# Replacing residues in a minibinder against a heme-binding protein

Target, a heme-binding protein: MKLNLKTALKMIEAAEAKAEEIEVPMVITVLDGGGNLIAQHRMDDAIFASVDISLNKAYTSVSTKMPSHVIGEASQVDQPLFGINTTNNGRLVIFGGGFPVNDNKGNVIGAIGVSGGEVEDDMSCAEAGLEVLE

Starting minibinder: SDSRQLYFRSAELERDGDDLTMRATLRDRRGDDAHDFDVEFEYRREDGRWRLTDERSFGGGSDDAVEWAAESFLWALNNLQ

Here is the predicted structure of the unmutated complex.
């Protein structure tokens, strides 16, 4: 199964609704299973650095098959994946806000990344996006 | 068949040499009835490879969901180095 534009836009809409509720403007990125951009929205006043960061949070999740906060834990000093953020030309993000999108068999078919606020806020918006999937 | 969205909401890792423990909260969304449950996974490194040595769930989680999560992180441990 492939993640398509219609579904990506529904995910982004849900993430934006959460961002409005918590009053933090976000950039939300959805990538397909090959790491290709499907859609990105920058809410008004979202920090422009979050354009690249949200994309890289999604990239991290689709390429590692893990949420970026799990990669973050595994990449700390003395953890098994220490140094992973130096690979892939620095695109692997080691803090939360990126999640893989799975099909009903558990295969990774894309990812969502959210950036604009505290990591917990970014993650809450990304979770809202995931929760539209069936 | 049922669609599911299974993901790690949080994770913490504790490492002691060749032993690694993950404590995590998983979310298993099913229609409008999402629920969270806690898991604890133990891994051991032998000859440069990680193995899953124990998996426990607390407060829910199907056997399939728990196994999938444990094996997903095992894959990351063995393939992202």
């Amino acid at each position: 199964m492939k993640l398509n534009l219609k579904t990506a836009l529904k995910m982004i809409e849900a993430a934006e609704a959460k961002a409005e509720e918590i009053e933090v403007p976000m950039v939300i990125t959805v990538l397909d299973g090959g790491g290709n951009l499907i859609a990105q929205h920058r809410m008004d006043d979202a920090i422009f650095a979050s354009v690249d960061i949200s994309l890289n949070k999604a990239y991290t999740s689709v390429s590692t098959k893990m949420p970026s906060h799990v990669i973050g834990e595994a990449s700390q000093v003395d953890q098994p994946l220490f140094g992973i953020n130096t690979t892939n030309n620095g695109r692997l993000v080691i803090f939360g806000g990126g999640f893989p999108v799975n099909d009903n068999k558990g295969n990774v078919i894309g990812a969502i990344g959210v950036s604009g606020g505290e990591v917990e806020d970014d993650m809450s918006c990304a979770e809202a996006g995931l929760e539209v999937l069936e | 068949s049922d669609s599911r969205q299974l993901y790690f909401r949080s994770a913490e890792l504790e490492r002691d040499g060749d032993d690694l423990t993950m404590r995590a909260t998983l979310r298993d969304r099913r229609g409008d009835d999402a629920h969270d449950f806690d898991v604890e996974f133990e891994y051991r490194r032998e000859d440069g490879r990680w193995r899953l040595t124990d998996e426990r769930s607390f407060g829910g989680g199907s056997d399939d969901a728990v196994e999938w999560a444990a094996e997903s992180f095992l894959w990351a441990l063995n393939n992202l180095q």

Every structure and outcome here comes from computational prediction rather than experiment.

## Trial 1: S3F

S3F is predicted to strengthen binding and becomes the current lead. Ser3, in the binder's opening loop, hydrogen-bonds to the backbone of target Glu134. Phe3 instead lies against target Asn104, Lys105 and Gly106, with its backbone bonding to Asn102 and Asn104. The ring probably helps by covering surface that serine cannot.

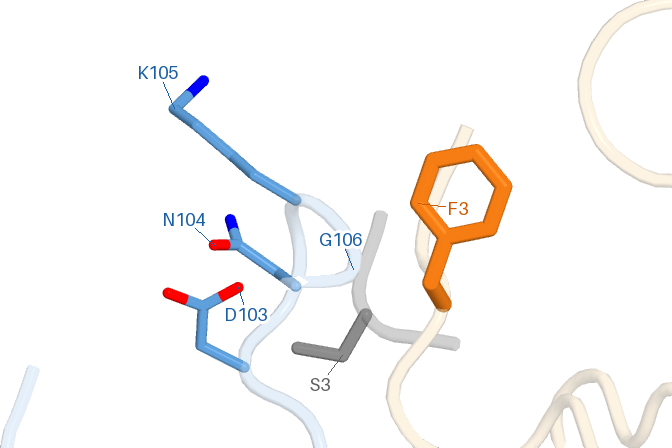
S3F beside target Asn104, Lys105 and Gly106, with the old side chain gray, the new one orange and the target blue. These views use one predicted model apiece and draw its polar contacts as dashes; the text counts only contacts that most of the models share.

## Trial 2: D2Y+R15Q+F73L

D2Y+R15Q+F73L scores below the current lead. Tyr2 reaches target Met1, but binder Phe3 leaves Asn104, and Gln15 trades a hydrogen bond to target Asp78 for contact with Pro80. In the binder's helix, Leu73 keeps target Met66 but loses Val70 and Ala74. Thinner hydrophobic packing is one plausible cause.

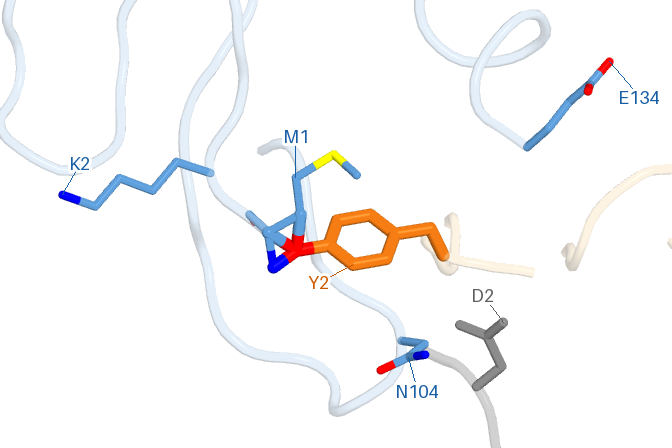
D2Y with target Met1, Lys2, Asn104 and Glu134.

## Trial 3: R4V+Y7N+L20F

R4V+Y7N+L20F is computed to be strongly unfavorable. Tyr7, on the binder's first strand, spans target Phe99, Glu127 and Leu130, whereas the small, polar Asn7 reaches only Phe99. Val4 gives up arginine's contacts with target Asp103 and Glu134, while Phe20 meets Pro80 just as leucine does. The lost coverage at positions 4 and 7 is the likeliest explanation.

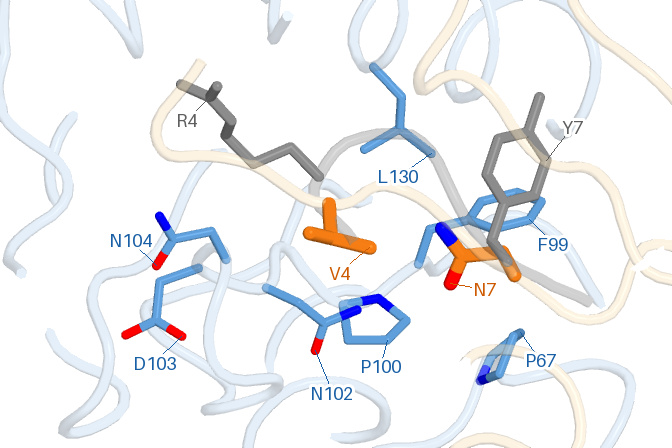
R4V and Y7N near target Phe99, Asn102, Asn104 and Leu130.

## Trial 4: S72R

S72R scores level with the current lead, which stays. Ser72, in the binder's helix, only grazes target Met66. The longer arginine lies along Lys65 and Met66 and hydrogen-bonds to the backbones of Lys65 and Gly106. The cost of immobilizing and desolvating a flexible, charged side chain may offset these contacts.

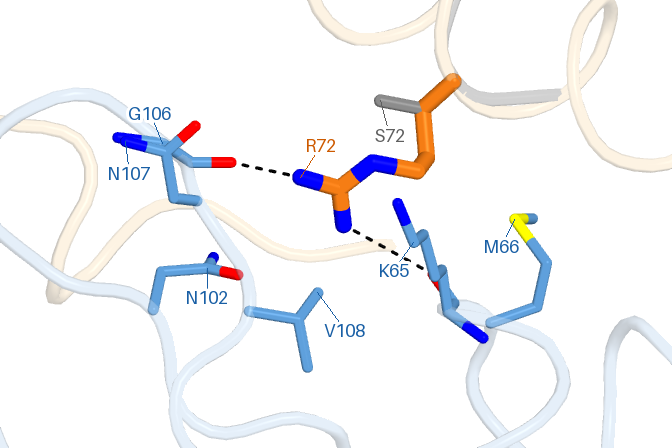
S72R with target Lys65, Met66 and Gly106.

## Trial 5: S1G+R29A+L80V

S1G+R29A+L80V is computed to be neutral and is set aside. Binder position 1 remains peripheral, and Ala29 still touches target Glu131. Near the binder's C-terminus, Val80 keeps leucine's contacts with target Thr64, Leu81 and Ile84, suggesting that this largely hydrophobic patch accepts a smaller aliphatic group.

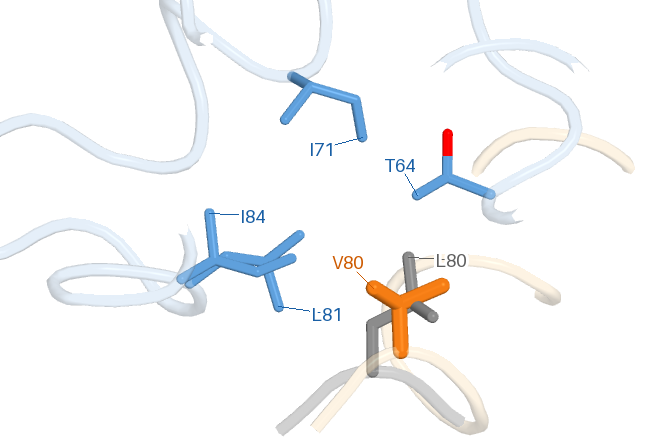
L80V among target Thr64, Leu81 and Ile84.

## Trial 6: F3Y+R15Q+F73W

F3Y+R15Q+F73W is predicted to weaken binding. Tyr3 and Trp73 preserve the contacts of the phenylalanines they replace, but Gln15 loses the hydrogen bond to target Asp78. Binder Leu13 and Trp50 also release target Gln79 and Pro80. R15Q has now appeared in two unfavorable combinations, which casts suspicion on it without isolating it.

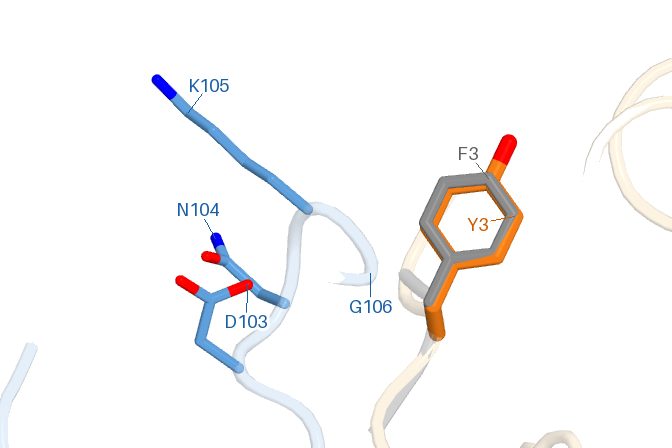
F3Y beside target Asn104, Lys105 and Gly106.

## Trial 7: W68Y

W68Y leaves predicted binding about the same and is not kept. Like tryptophan, tyrosine at this binder helix position rests against target Gly106 and hydrogen-bonds to its backbone. Both offer a ring and a hydrogen-bond donor, which may make them interchangeable here.

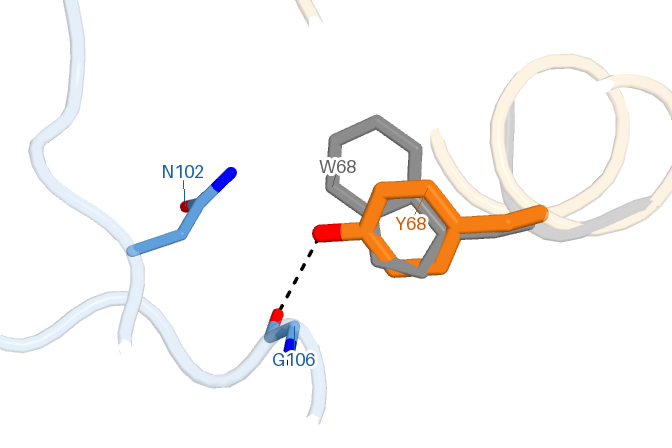
W68Y with target Asn102 and Gly106.

## Trial 8: W75Y

W75Y scores on a par with the current lead, so Trp75 remains. Either ring extends from the binder's helix to target Lys65. Lysine's aliphatic stem can lie against an aromatic face, and the smaller ring appears sufficient.

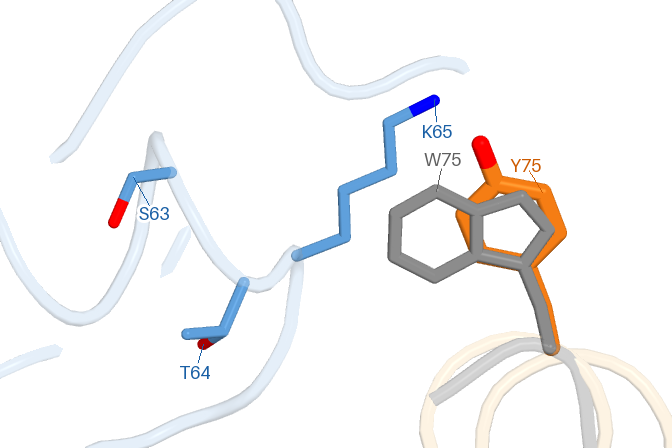
W75Y near target Ser63, Thr64 and Lys65.

## Trial 9: F8Y+L13Q+L80I

F8Y+L13Q+L80I scores far below the current lead. Tyr8 retains target Met66, Pro67 and Val70, and Ile80 keeps leucine's partners. Gln13, on the binder's first strand, loses both packing and a backbone hydrogen bond with target Gln79. That loss may matter, as may placing tyrosine's hydroxyl beside a nonpolar patch, but the effects cannot be separated.

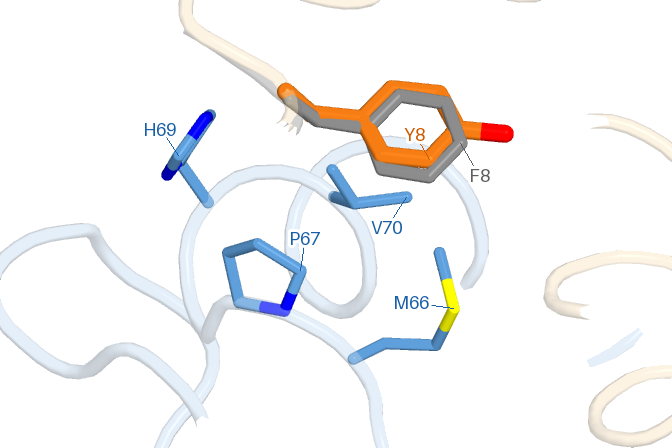
F8Y with target Met66, Pro67, His69 and Val70.

## Trial 10: A11L+E14L+R29K

For A11L+E14L+R29K, the computed effect is negligible, and the current lead holds. Leu11 reaches target His69, Val70 and Glu73 where alanine makes little contact, Lys29 adds a salt bridge to Glu131, and Leu14 has no lasting partner. Meanwhile, binder Phe8 loses target Pro67 and binder Phe73 loses Met66, so gains and losses may cancel.

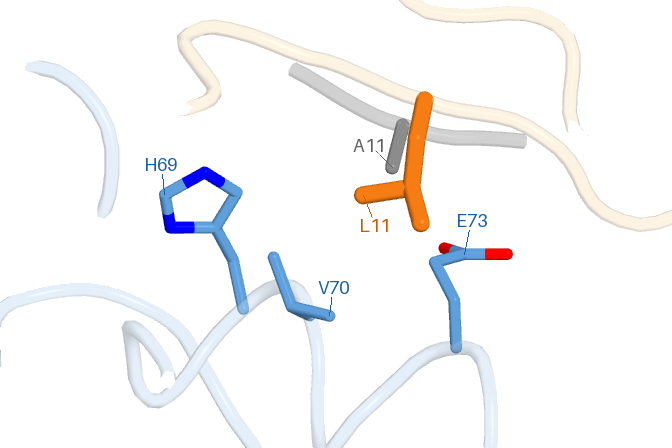
A11L facing target His69, Val70 and Glu73.

## Trial 11: F8L+A11V+F73R

F8L+A11V+F73R is predicted to weaken binding sharply. Leu8 loses target Met66 and Pro67, and Arg73 loses Val70 and Ala74, although Val11 gains contact with Val70 and Glu73. The two binder phenylalanines share the patch around Met66 and Val70. Shrinking one and charging the other probably leaves it poorly covered.

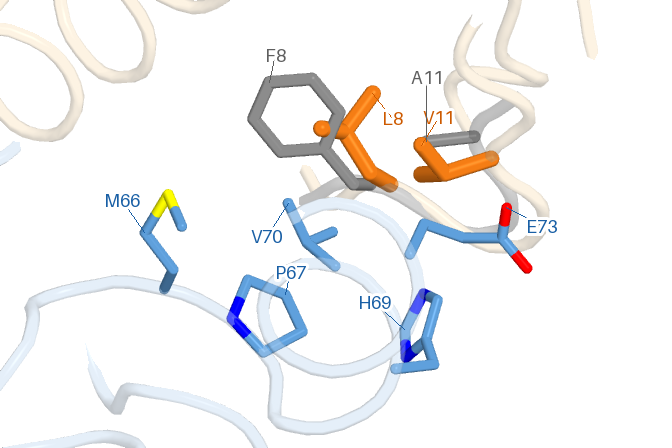
F8L and A11V with target Met66, Pro67, Val70 and Glu73.

## Trial 12: F3W+R9F+R15K

F3W+R9F+R15K is computed to be unfavorable. The bulkier Trp3 only brushes the target loop that phenylalanine lies against. Phe9 keeps the backbone hydrogen bond to target His69 but cannot form arginine's salt bridge with Glu127. Lys15 touches target Gln79 and Pro80 without bonding to Asp78. Any of these losses could contribute.

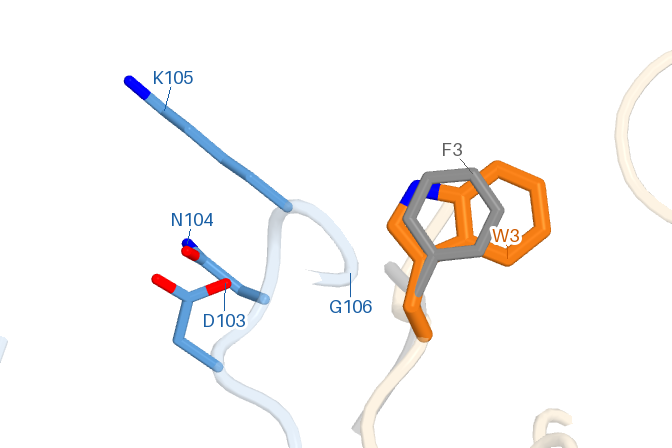
F3W near target Asp103, Asn104, Lys105 and Gly106.

## Trial 13: R29I+A34I+S72R

R29I+A34I+S72R scores above the current lead and takes its place. Ile29 maintains contact with target Glu131, and Ile34 on the next binder strand joins it, plausibly against the glutamate's aliphatic portion. Arg72 repeats its contacts from trial 4 and adds a hydrogen bond to target Asn102. The binder's opening loop also shifts, with Asp2 taking over Phe3's backbone bond to target Asn104.

Since S72R alone is neutral, the gain probably involves the isoleucines, perhaps together with the arginine.

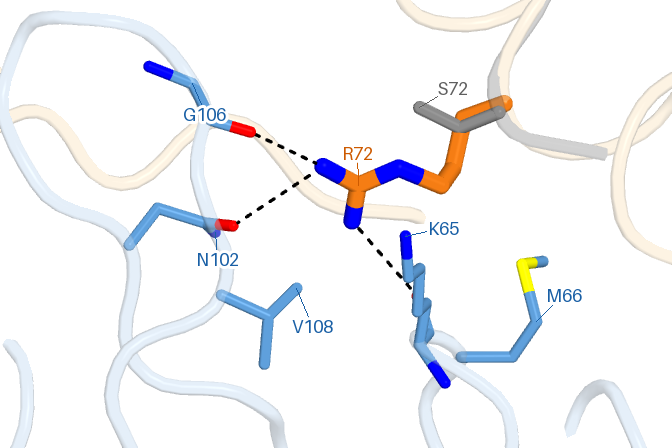
S72R with target Lys65, Met66, Asn102 and Gly106.

## Trial 14: D19R

D19R makes no appreciable difference to predicted binding and is dropped. Neither side chain at this spot on the binder's second strand holds a contact with the target, which likely explains why reversing the charge matters so little.

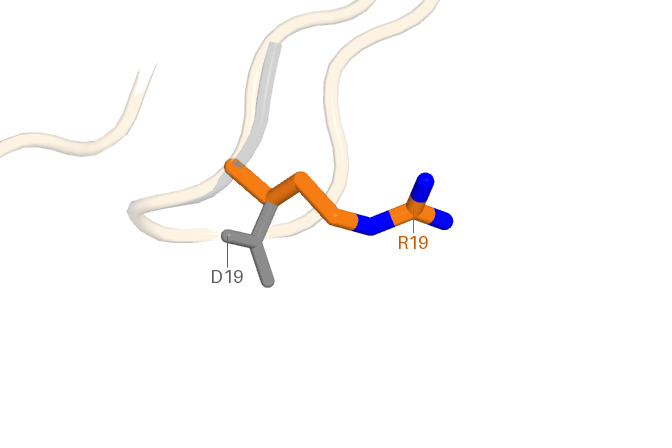
D19R, with no target residue close enough to be drawn.

## Trial 15: L6R

L6R scores about even with the current lead and is not adopted. Although position 6 lies on the binder's heavily engaged first strand, both leucine and arginine merely skim target Asn102. Its side chain seems to play little part in the interface.

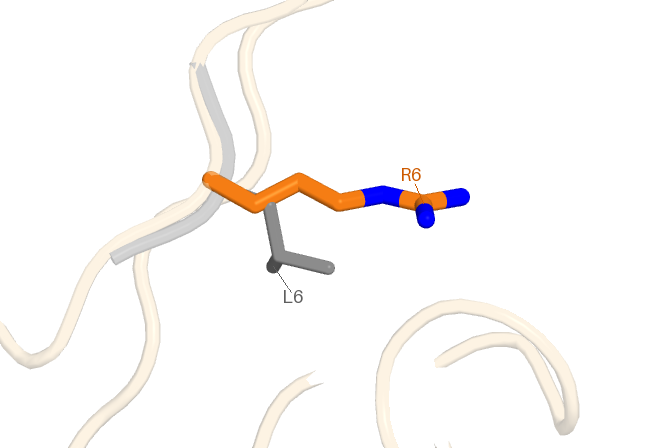
L6R, shown without target residues because none is near enough.

## Trial 16: R9L+A11G+R27M

R9L+A11G+R27M scores below the current lead. Leu9 still touches target Glu127 but forms no salt bridge, and Met27 loses arginine's bridges to both Glu127 and Glu131. Leaving these acidic residues without their positive partners probably hurts. Gly11 makes as little contact as alanine, though its flexibility could also destabilize the binder strand.

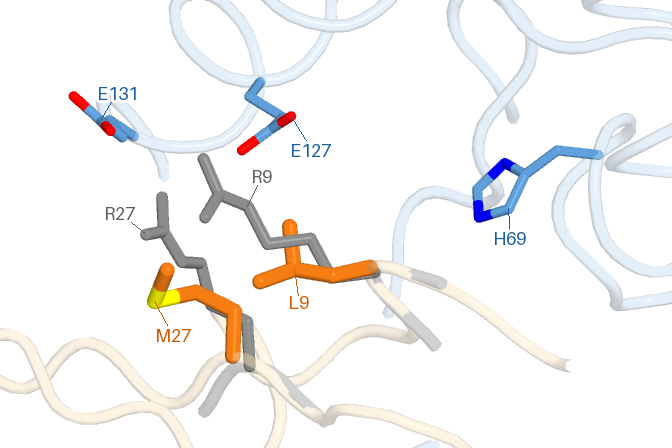
R9L and R27M with target His69, Glu127 and Glu131.

## Trial 17: W75Y

Applied to the current lead, W75Y is again computed to be neutral and is not retained. Tyrosine preserves the contact with target Lys65. Binder Arg72 loses its hydrogen bond to target Asn102, apparently at little cost.

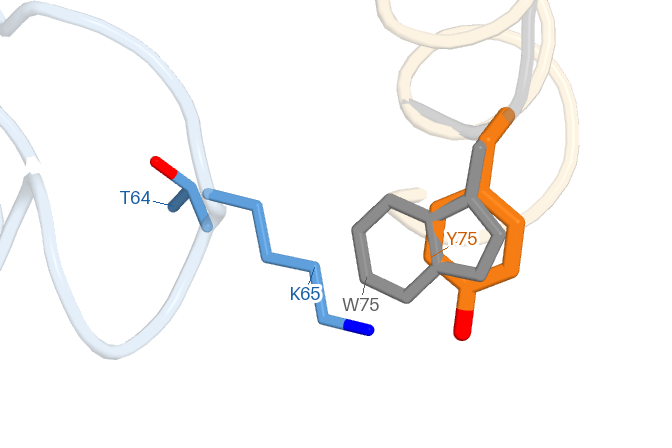
W75Y beside target Thr64 and Lys65.

## The resulting design

The best design comes from trial 13 and carries S3F+R29I+A34I+S72R. It scores far above the starting minibinder, and its interface is predicted with confidence.

Final sequence: SDFRQLYFRSAELERDGDDLTMRATLRDIRGDDIHDFDVEFEYRREDGRWRLTDERSFGGGSDDAVEWAAERFLWALNNLQ

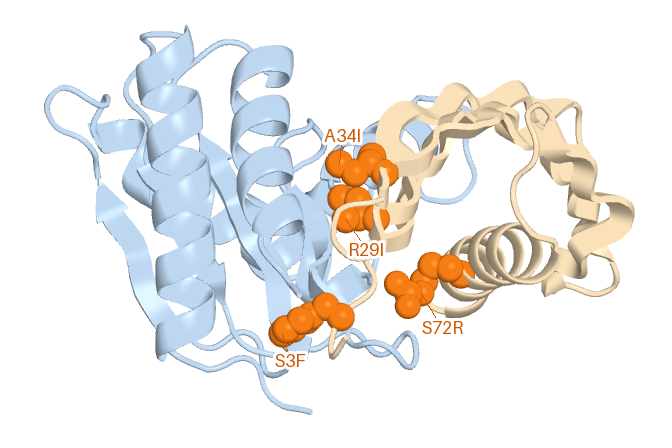
The final complex, with the target pale blue, the binder pale orange and the side chains that differ from the start as orange spheres.

## What this target wants from a binder

The predictions favor phenylalanine at binder position 3, the only replacement that helps when tried alone. In the final model it sits against target Met1, Val101, Ile109, Leu133 and Glu134, so its benefit need not depend on the pose seen in trial 1.

The remaining preferences rest largely on combined replacements. Hydrophobic coverage appears central: binder Tyr7 over target Phe99 and Leu130, binder Phe8 and Phe73 around Met66 and Val70, and binder Leu13 by Ala74 and Gln79. The models also favor arginines at 9 and 27 for the target's acidic Glu127 and Glu131, and at 15 for the backbone of Asp78. Isoleucines at 29 and 34, both against Glu131, are favorable in company with Arg72.

Binder positions 68 and 75 accept tryptophan or tyrosine, position 80 appears to tolerate valine, and the arginines tried at 6 and 19 change little. The predictions argue against shrinking the central hydrophobic side chains, making them more polar, or removing the arginines at 9, 15 and 27. Extra contacts alone do not ensure stronger predicted binding.